Researcher: How does a nanobody grip a mostly helical surface where greasy phenylalanine rings lie near long, positively charged side chains? That is the problem posed by this site on the TfoX C-terminal domain-containing protein.

The target sequence: MGELSTLPNIGKTVEQQLNQVGIETIEQLTDIGSRGAWSRIKSIDHSACINRLYALEGAIEGIRWHNLSEEVKEELKDFYNTFK

The starting nanobody: ELQLVESGGGLVQAGGSLTVSCAASGFTFSNAVMGWSRQAPGKERELVAMINSGGYTNYADTVEGRFTISRDNAKNTLYLQMNSLKPEDTAMYYCVAAELIRRPGYTYSNVYWGQGTQVTVSG

Modeller: The structures and outcomes here are all computed, not measured. Each mutant is compared with the parent sequence, the best design so far. Numbering runs sequentially along each chain, without an antibody scheme.

Researcher: How would binding shift if the binder took on Ala98Tyr?

Modeller: It is predicted to weaken greatly. This CDR3 alanine rests against target Phe79 and Phe83, and the mutant has no reliable bound arrangement. A tyrosine ring probably cannot fit there.

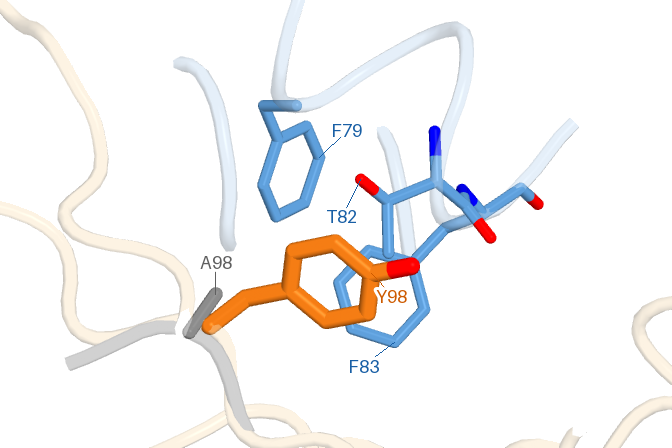
Ala98Tyr overlaid on the parent pose, with the old side chain gray, the new one orange, and target Phe79, Thr82 and Phe83 blue. Each close-up shows one of several predicted models, with close polar atoms joined by dashes; the discussion ignores those that don't recur across predictions.

Researcher: Does Asn52Thr, in CDR2, favour or disfavour binding?

Modeller: It favours predicted binding. Asparagine hydrogen-bonds to target Ser39, whereas threonine packs against both Ser39 and Arg40. Its compact, branched shape may fit this helix better. This mutant becomes the parent sequence.

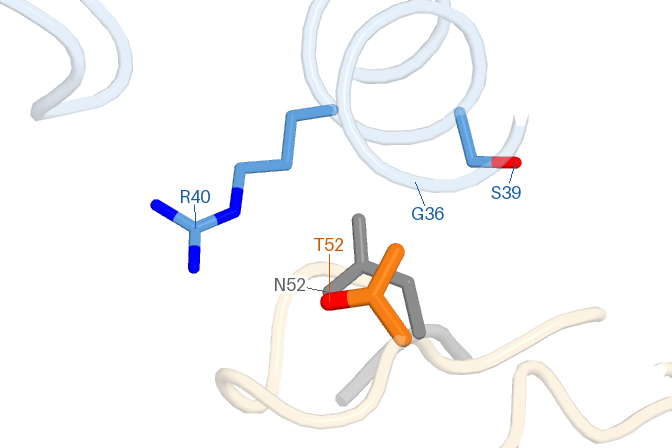
Asn52Thr beside target Gly36, Ser39 and Arg40.

Researcher: What's the likely effect of Ala98Phe/Ser109Ala, both in CDR3?

Modeller: A large predicted loss. In the parent, Ala98 meets target Phe79 and Ser109 grazes target Arg35, but the mutant cannot be placed with confidence. Crowding at 98 would match the tyrosine result, though neither edit is isolated.

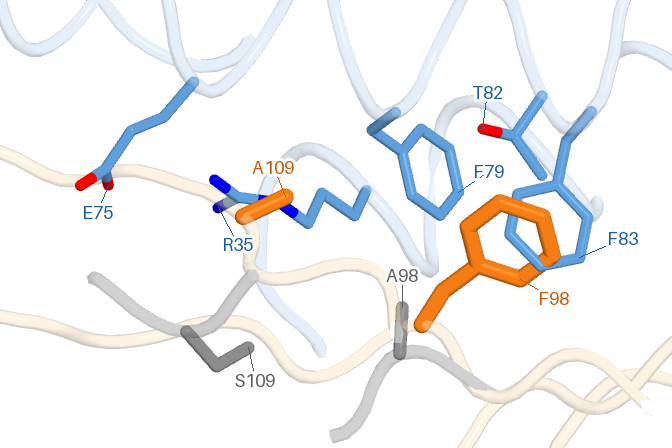
Ala98Phe/Ser109Ala overlaid on the parent pose, near target Arg35, Phe79 and Phe83.

Researcher: Is the Asn58Tyr mutant going to bind worse?

Modeller: No, it is predicted to bind far better. This CDR2 asparagine lies against target Lys42 and hydrogen-bonds to His46, while tyrosine packs against both. Its broad ring apparently outweighs contacts lost elsewhere with target Phe79 and Thr82. The edit joins the parent sequence.

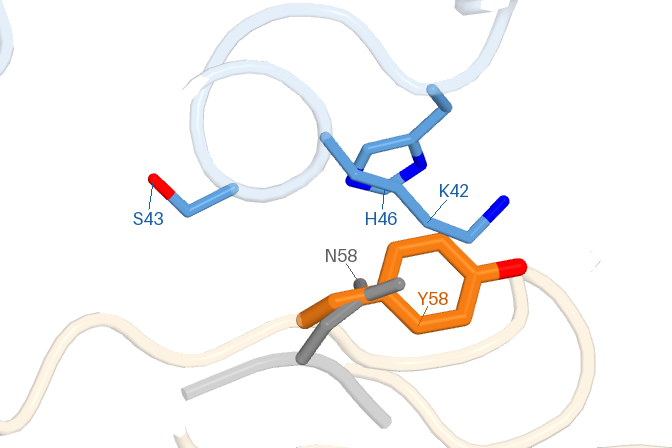
Asn58Tyr beside target Lys42, Ser43 and His46.

Researcher: How would binding respond to Tyr58Asp/Tyr106Ala?

Modeller: It is expected to weaken sharply. Asp58 forms a salt bridge with target Lys42 and a hydrogen bond to His46, while CDR3 position 106 has no lasting target contact either way. Losing the ring at 58 is a plausible cause, but Tyr106 might support the loop's shape.

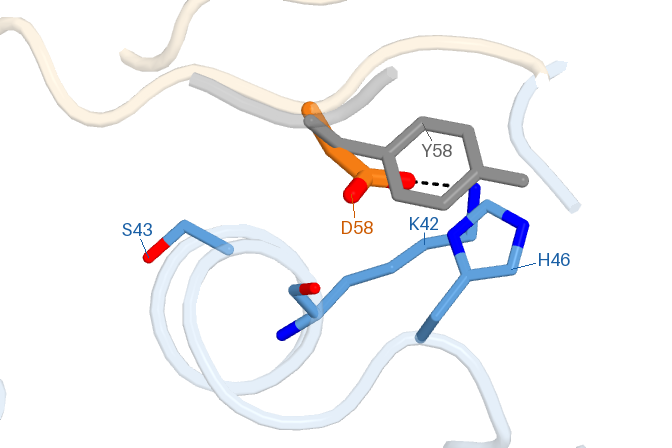
Tyr58Asp beside target Lys42, Ser43 and His46.

Researcher: Does Tyr56Lys, in CDR2, help or hinder binding?

Modeller: It strongly hinders modelled binding. Tyr56 hydrogen-bonds to the backbone of target Val21 and leans on Val21 and Arg40. Lysine only brushes them, and its positive charge probably suits the arginine poorly.

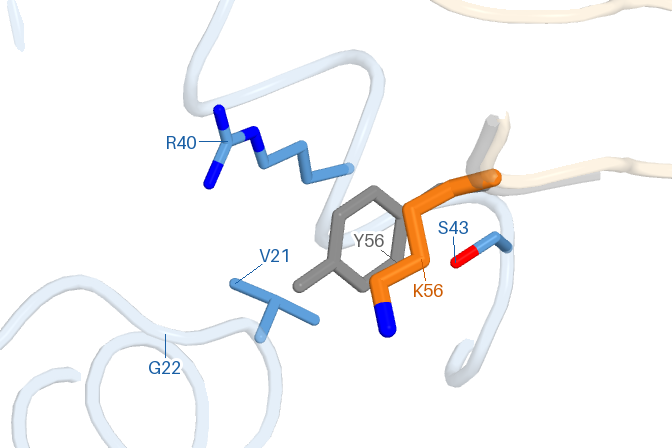
Tyr56Lys beside target Val21, Arg40 and Ser43.

Researcher: What should we expect from Tyr56Asp?

Modeller: A predicted loss, though milder than with lysine. Aspartate makes a salt bridge with target Arg40 but gives up Val21. Complementary charge seems only a partial substitute for tyrosine's ring and hydroxyl.

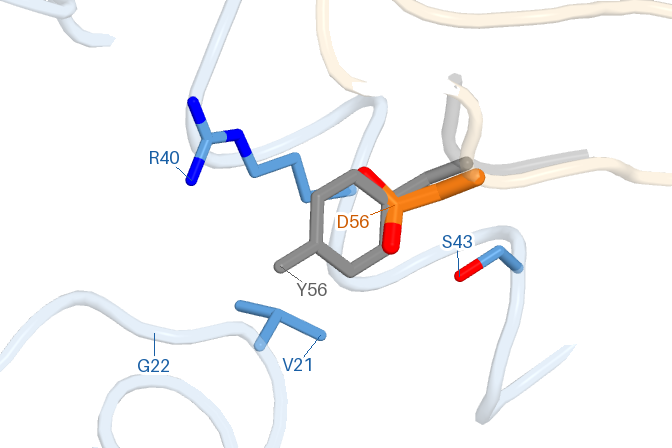
Tyr56Asp beside target Val21, Arg40 and Ser43.

Researcher: Will Tyr58Asn/Arg102Leu bind worse?

Modeller: Yes, far worse by prediction. Asn58 trades ring packing on target His46 for a hydrogen bond. In CDR3, Arg102 bonds to the backbone of target Thr30 and Asp31 and pairs with Asp31's charge, whereas leucine makes no stable contact. The binder also shifts position, and the two edits' costs cannot be separated.

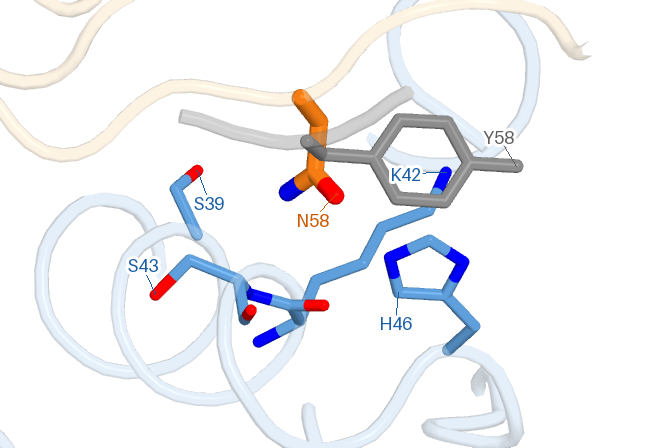
Tyr58Asn beside target Ser39, Lys42 and His46.

Researcher: How would binding change with Tyr58Trp?

Modeller: It is predicted to weaken. Tryptophan keeps the packing against target Lys42 but loses His46, suggesting that ring shape matters as well as aromatic character.

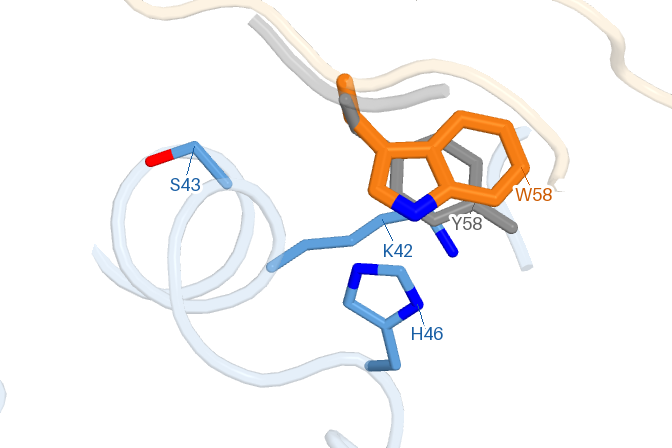
Tyr58Trp beside target Lys42, Ser43 and His46.

Researcher: Is Gly35Trp, in the binder's CDR1, favourable or unfavourable?

Modeller: Highly unfavourable to computed binding. Gly35 sits just within reach of target Phe83, and the mutant yields no trustworthy complex. Having no side chain, glycine probably leaves room for the target's ring.

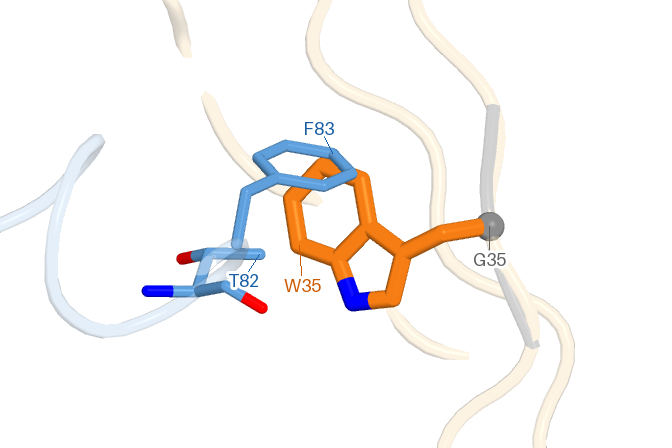
Gly35Trp overlaid on the parent pose, near target Thr82 and Phe83.

Researcher: What's the likely effect of Thr107Ser/Val111Ile, in CDR3?

Modeller: A predicted gain. Position 107 loses its backbone hydrogen bond to target Arg35, with serine only skimming Arg35 and Glu75. Val111 grazes target Thr82, and isoleucine grazes Phe79 too. Binder Val33 and Leu100 now settle against Phe79, which may help, but the edited residues' own contacts do not explain the gain. Both edits enter the parent sequence.

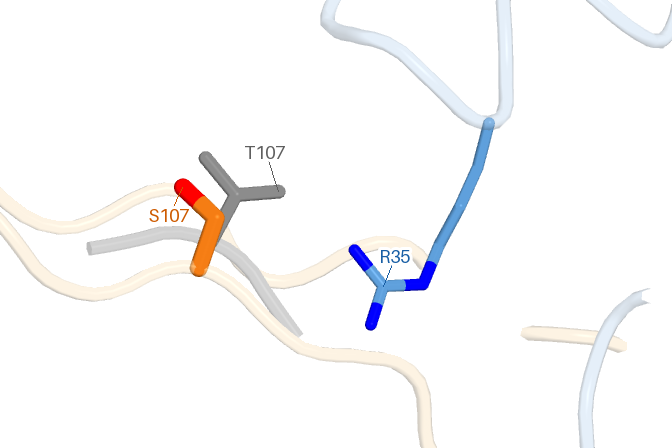
Thr107Ser beside target Arg35.

Researcher: Is the Gly35Asp mutant going to bind worse?

Modeller: Yes, it is expected to bind much worse. Where glycine lightly meets target Phe83, aspartate leaves the binder's placement uncertain. As with tryptophan, space is probably short, and burying a charge could add to the cost.

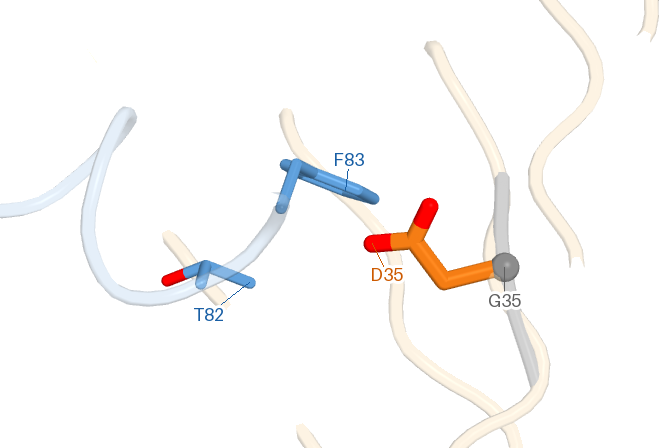
Gly35Asp overlaid on the parent pose, near target Thr82 and Phe83.

Researcher: How would Tyr58Arg/Leu100Tyr shift binding?

Modeller: Predicted binding falls steeply. Arg58 stays against target Lys42 but leaves His46, bonding to the backbone of Phe83 and Lys84. In CDR3, Leu100 covers target Arg35 and Phe79, whereas tyrosine bonds to Thr30's backbone and lies along Asp31, Ile32 and Gly33. Either loss of the original packing could be responsible.

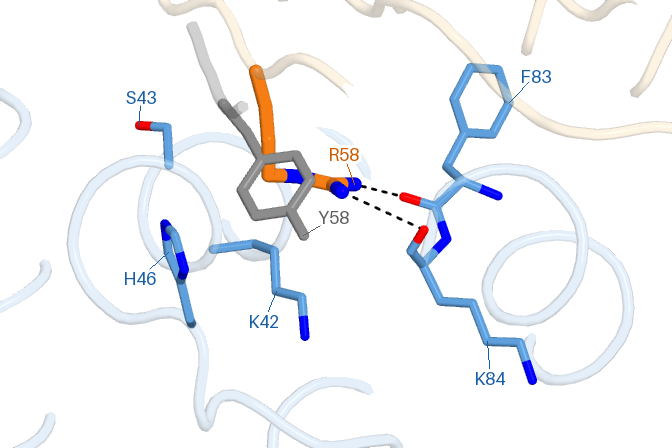
Tyr58Arg with target Lys42, His46, Phe83 and Lys84.

Researcher: Does Val33Tyr/Ser109Gln favour or disfavour binding?

Modeller: It heavily disfavours modelled binding. In CDR1, Tyr33 keeps valine's contacts with target Ser39, Phe79 and Phe83 and adds Arg35 and Gly36. Gln109 hydrogen-bonds to target Arg35 and Glu75, where serine makes only glancing contact with the target. However, binder Thr52 loses target Ser39 and Arg40, and binder Met50 loses target Lys42. The larger side chains may together prop CDR2 away.

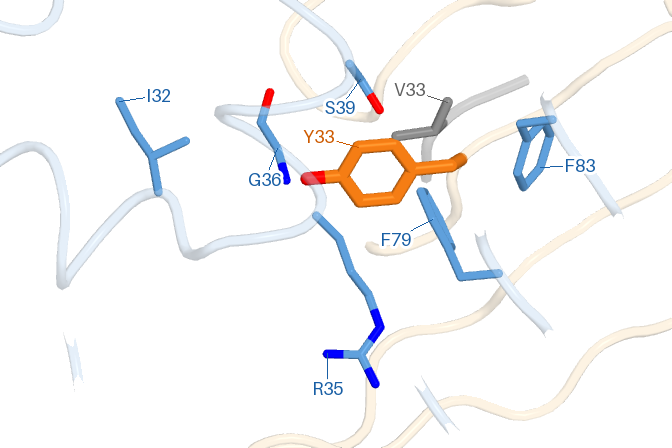
Val33Tyr among target Arg35, Gly36, Ser39, Phe79 and Phe83.

Researcher: What is Ser109Thr likely to do?

Modeller: It lowers predicted binding. Serine brushes target Arg35 and Phe79. Threonine gains a hydrogen bond to Arg35, but binder Leu100 comes off Phe79, so the extra methyl may disturb nearby packing.

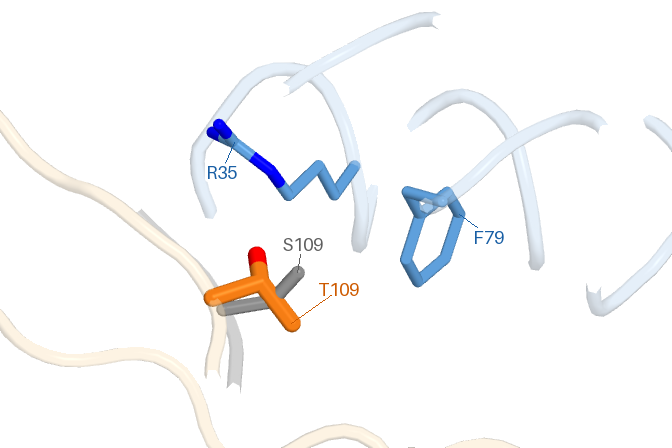
Ser109Thr beside target Arg35 and Phe79.

Researcher: Will Ala98Tyr bind worse when made in the current parent sequence?

Modeller: Yes, predicted binding is far worse. Alanine still nestles against target Phe79 and Phe83, and tyrosine again gives no dependable pose. The intervening edits apparently open no extra room.

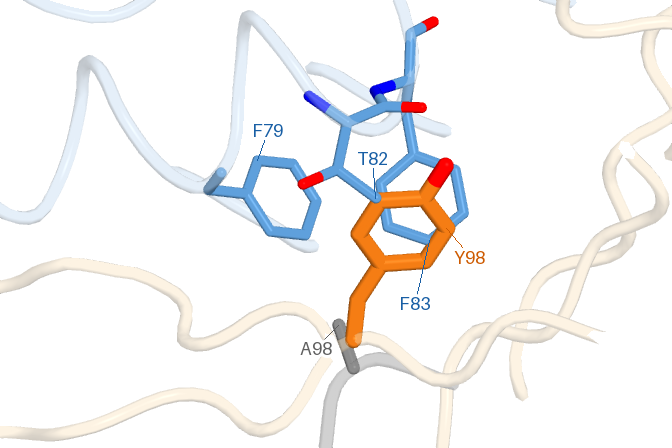
Ala98Tyr overlaid on the parent pose, near target Phe79, Thr82 and Phe83.

Researcher: Which design ranks best overall?

Modeller: Asn52Thr/Asn58Tyr/Thr107Ser/Val111Ile, which has a confidently modelled interface and is predicted to bind far better than the start.

Its sequence: ELQLVESGGGLVQAGGSLTVSCAASGFTFSNAVMGWSRQAPGKERELVAMITSGGYTYYADTVEGRFTISRDNAKNTLYLQMNSLKPEDTAMYYCVAAELIRRPGYSYSNIYWGQGTQVTVSG

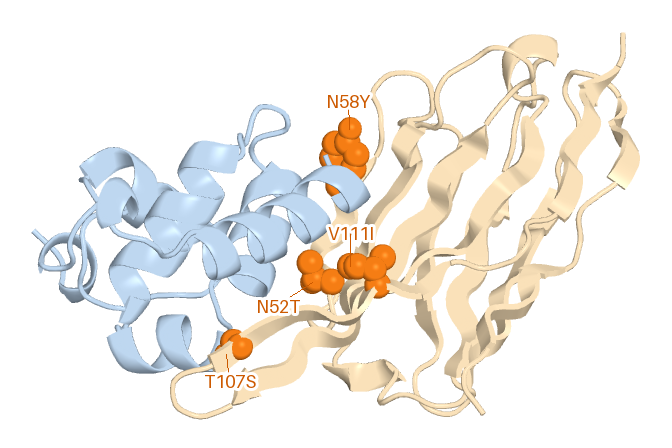
The final complex, with the target pale blue, the binder pale orange and side chains that differ from the start as orange spheres.

Researcher: What does this target want from a binder?

Modeller: The predictions favour a close, nonpolar fit around target Phe79 and Phe83, supplied by binder Val33, Leu47, Met50, Val96, Ala98 and Leu100. In CDR2, they favour threonine at 52 against target Ser39 and Arg40, tyrosine at 56 against target Val21 and Arg40, and tyrosine at 58 across target Lys42 and His46. Binder Arg102 adds hydrogen bonds to the backbone of target Thr30 and Asp31, while binder Ser107 and Ile111 are supported only as a pair.

They also favour keeping binder Gly35, Ala98 and Ser109 small. Avoid bulk there, and avoid trading the tyrosines at 56 and 58 for charged residues. In these mutants, a new salt bridge or hydrogen bond repeatedly fails to make up for lost packing.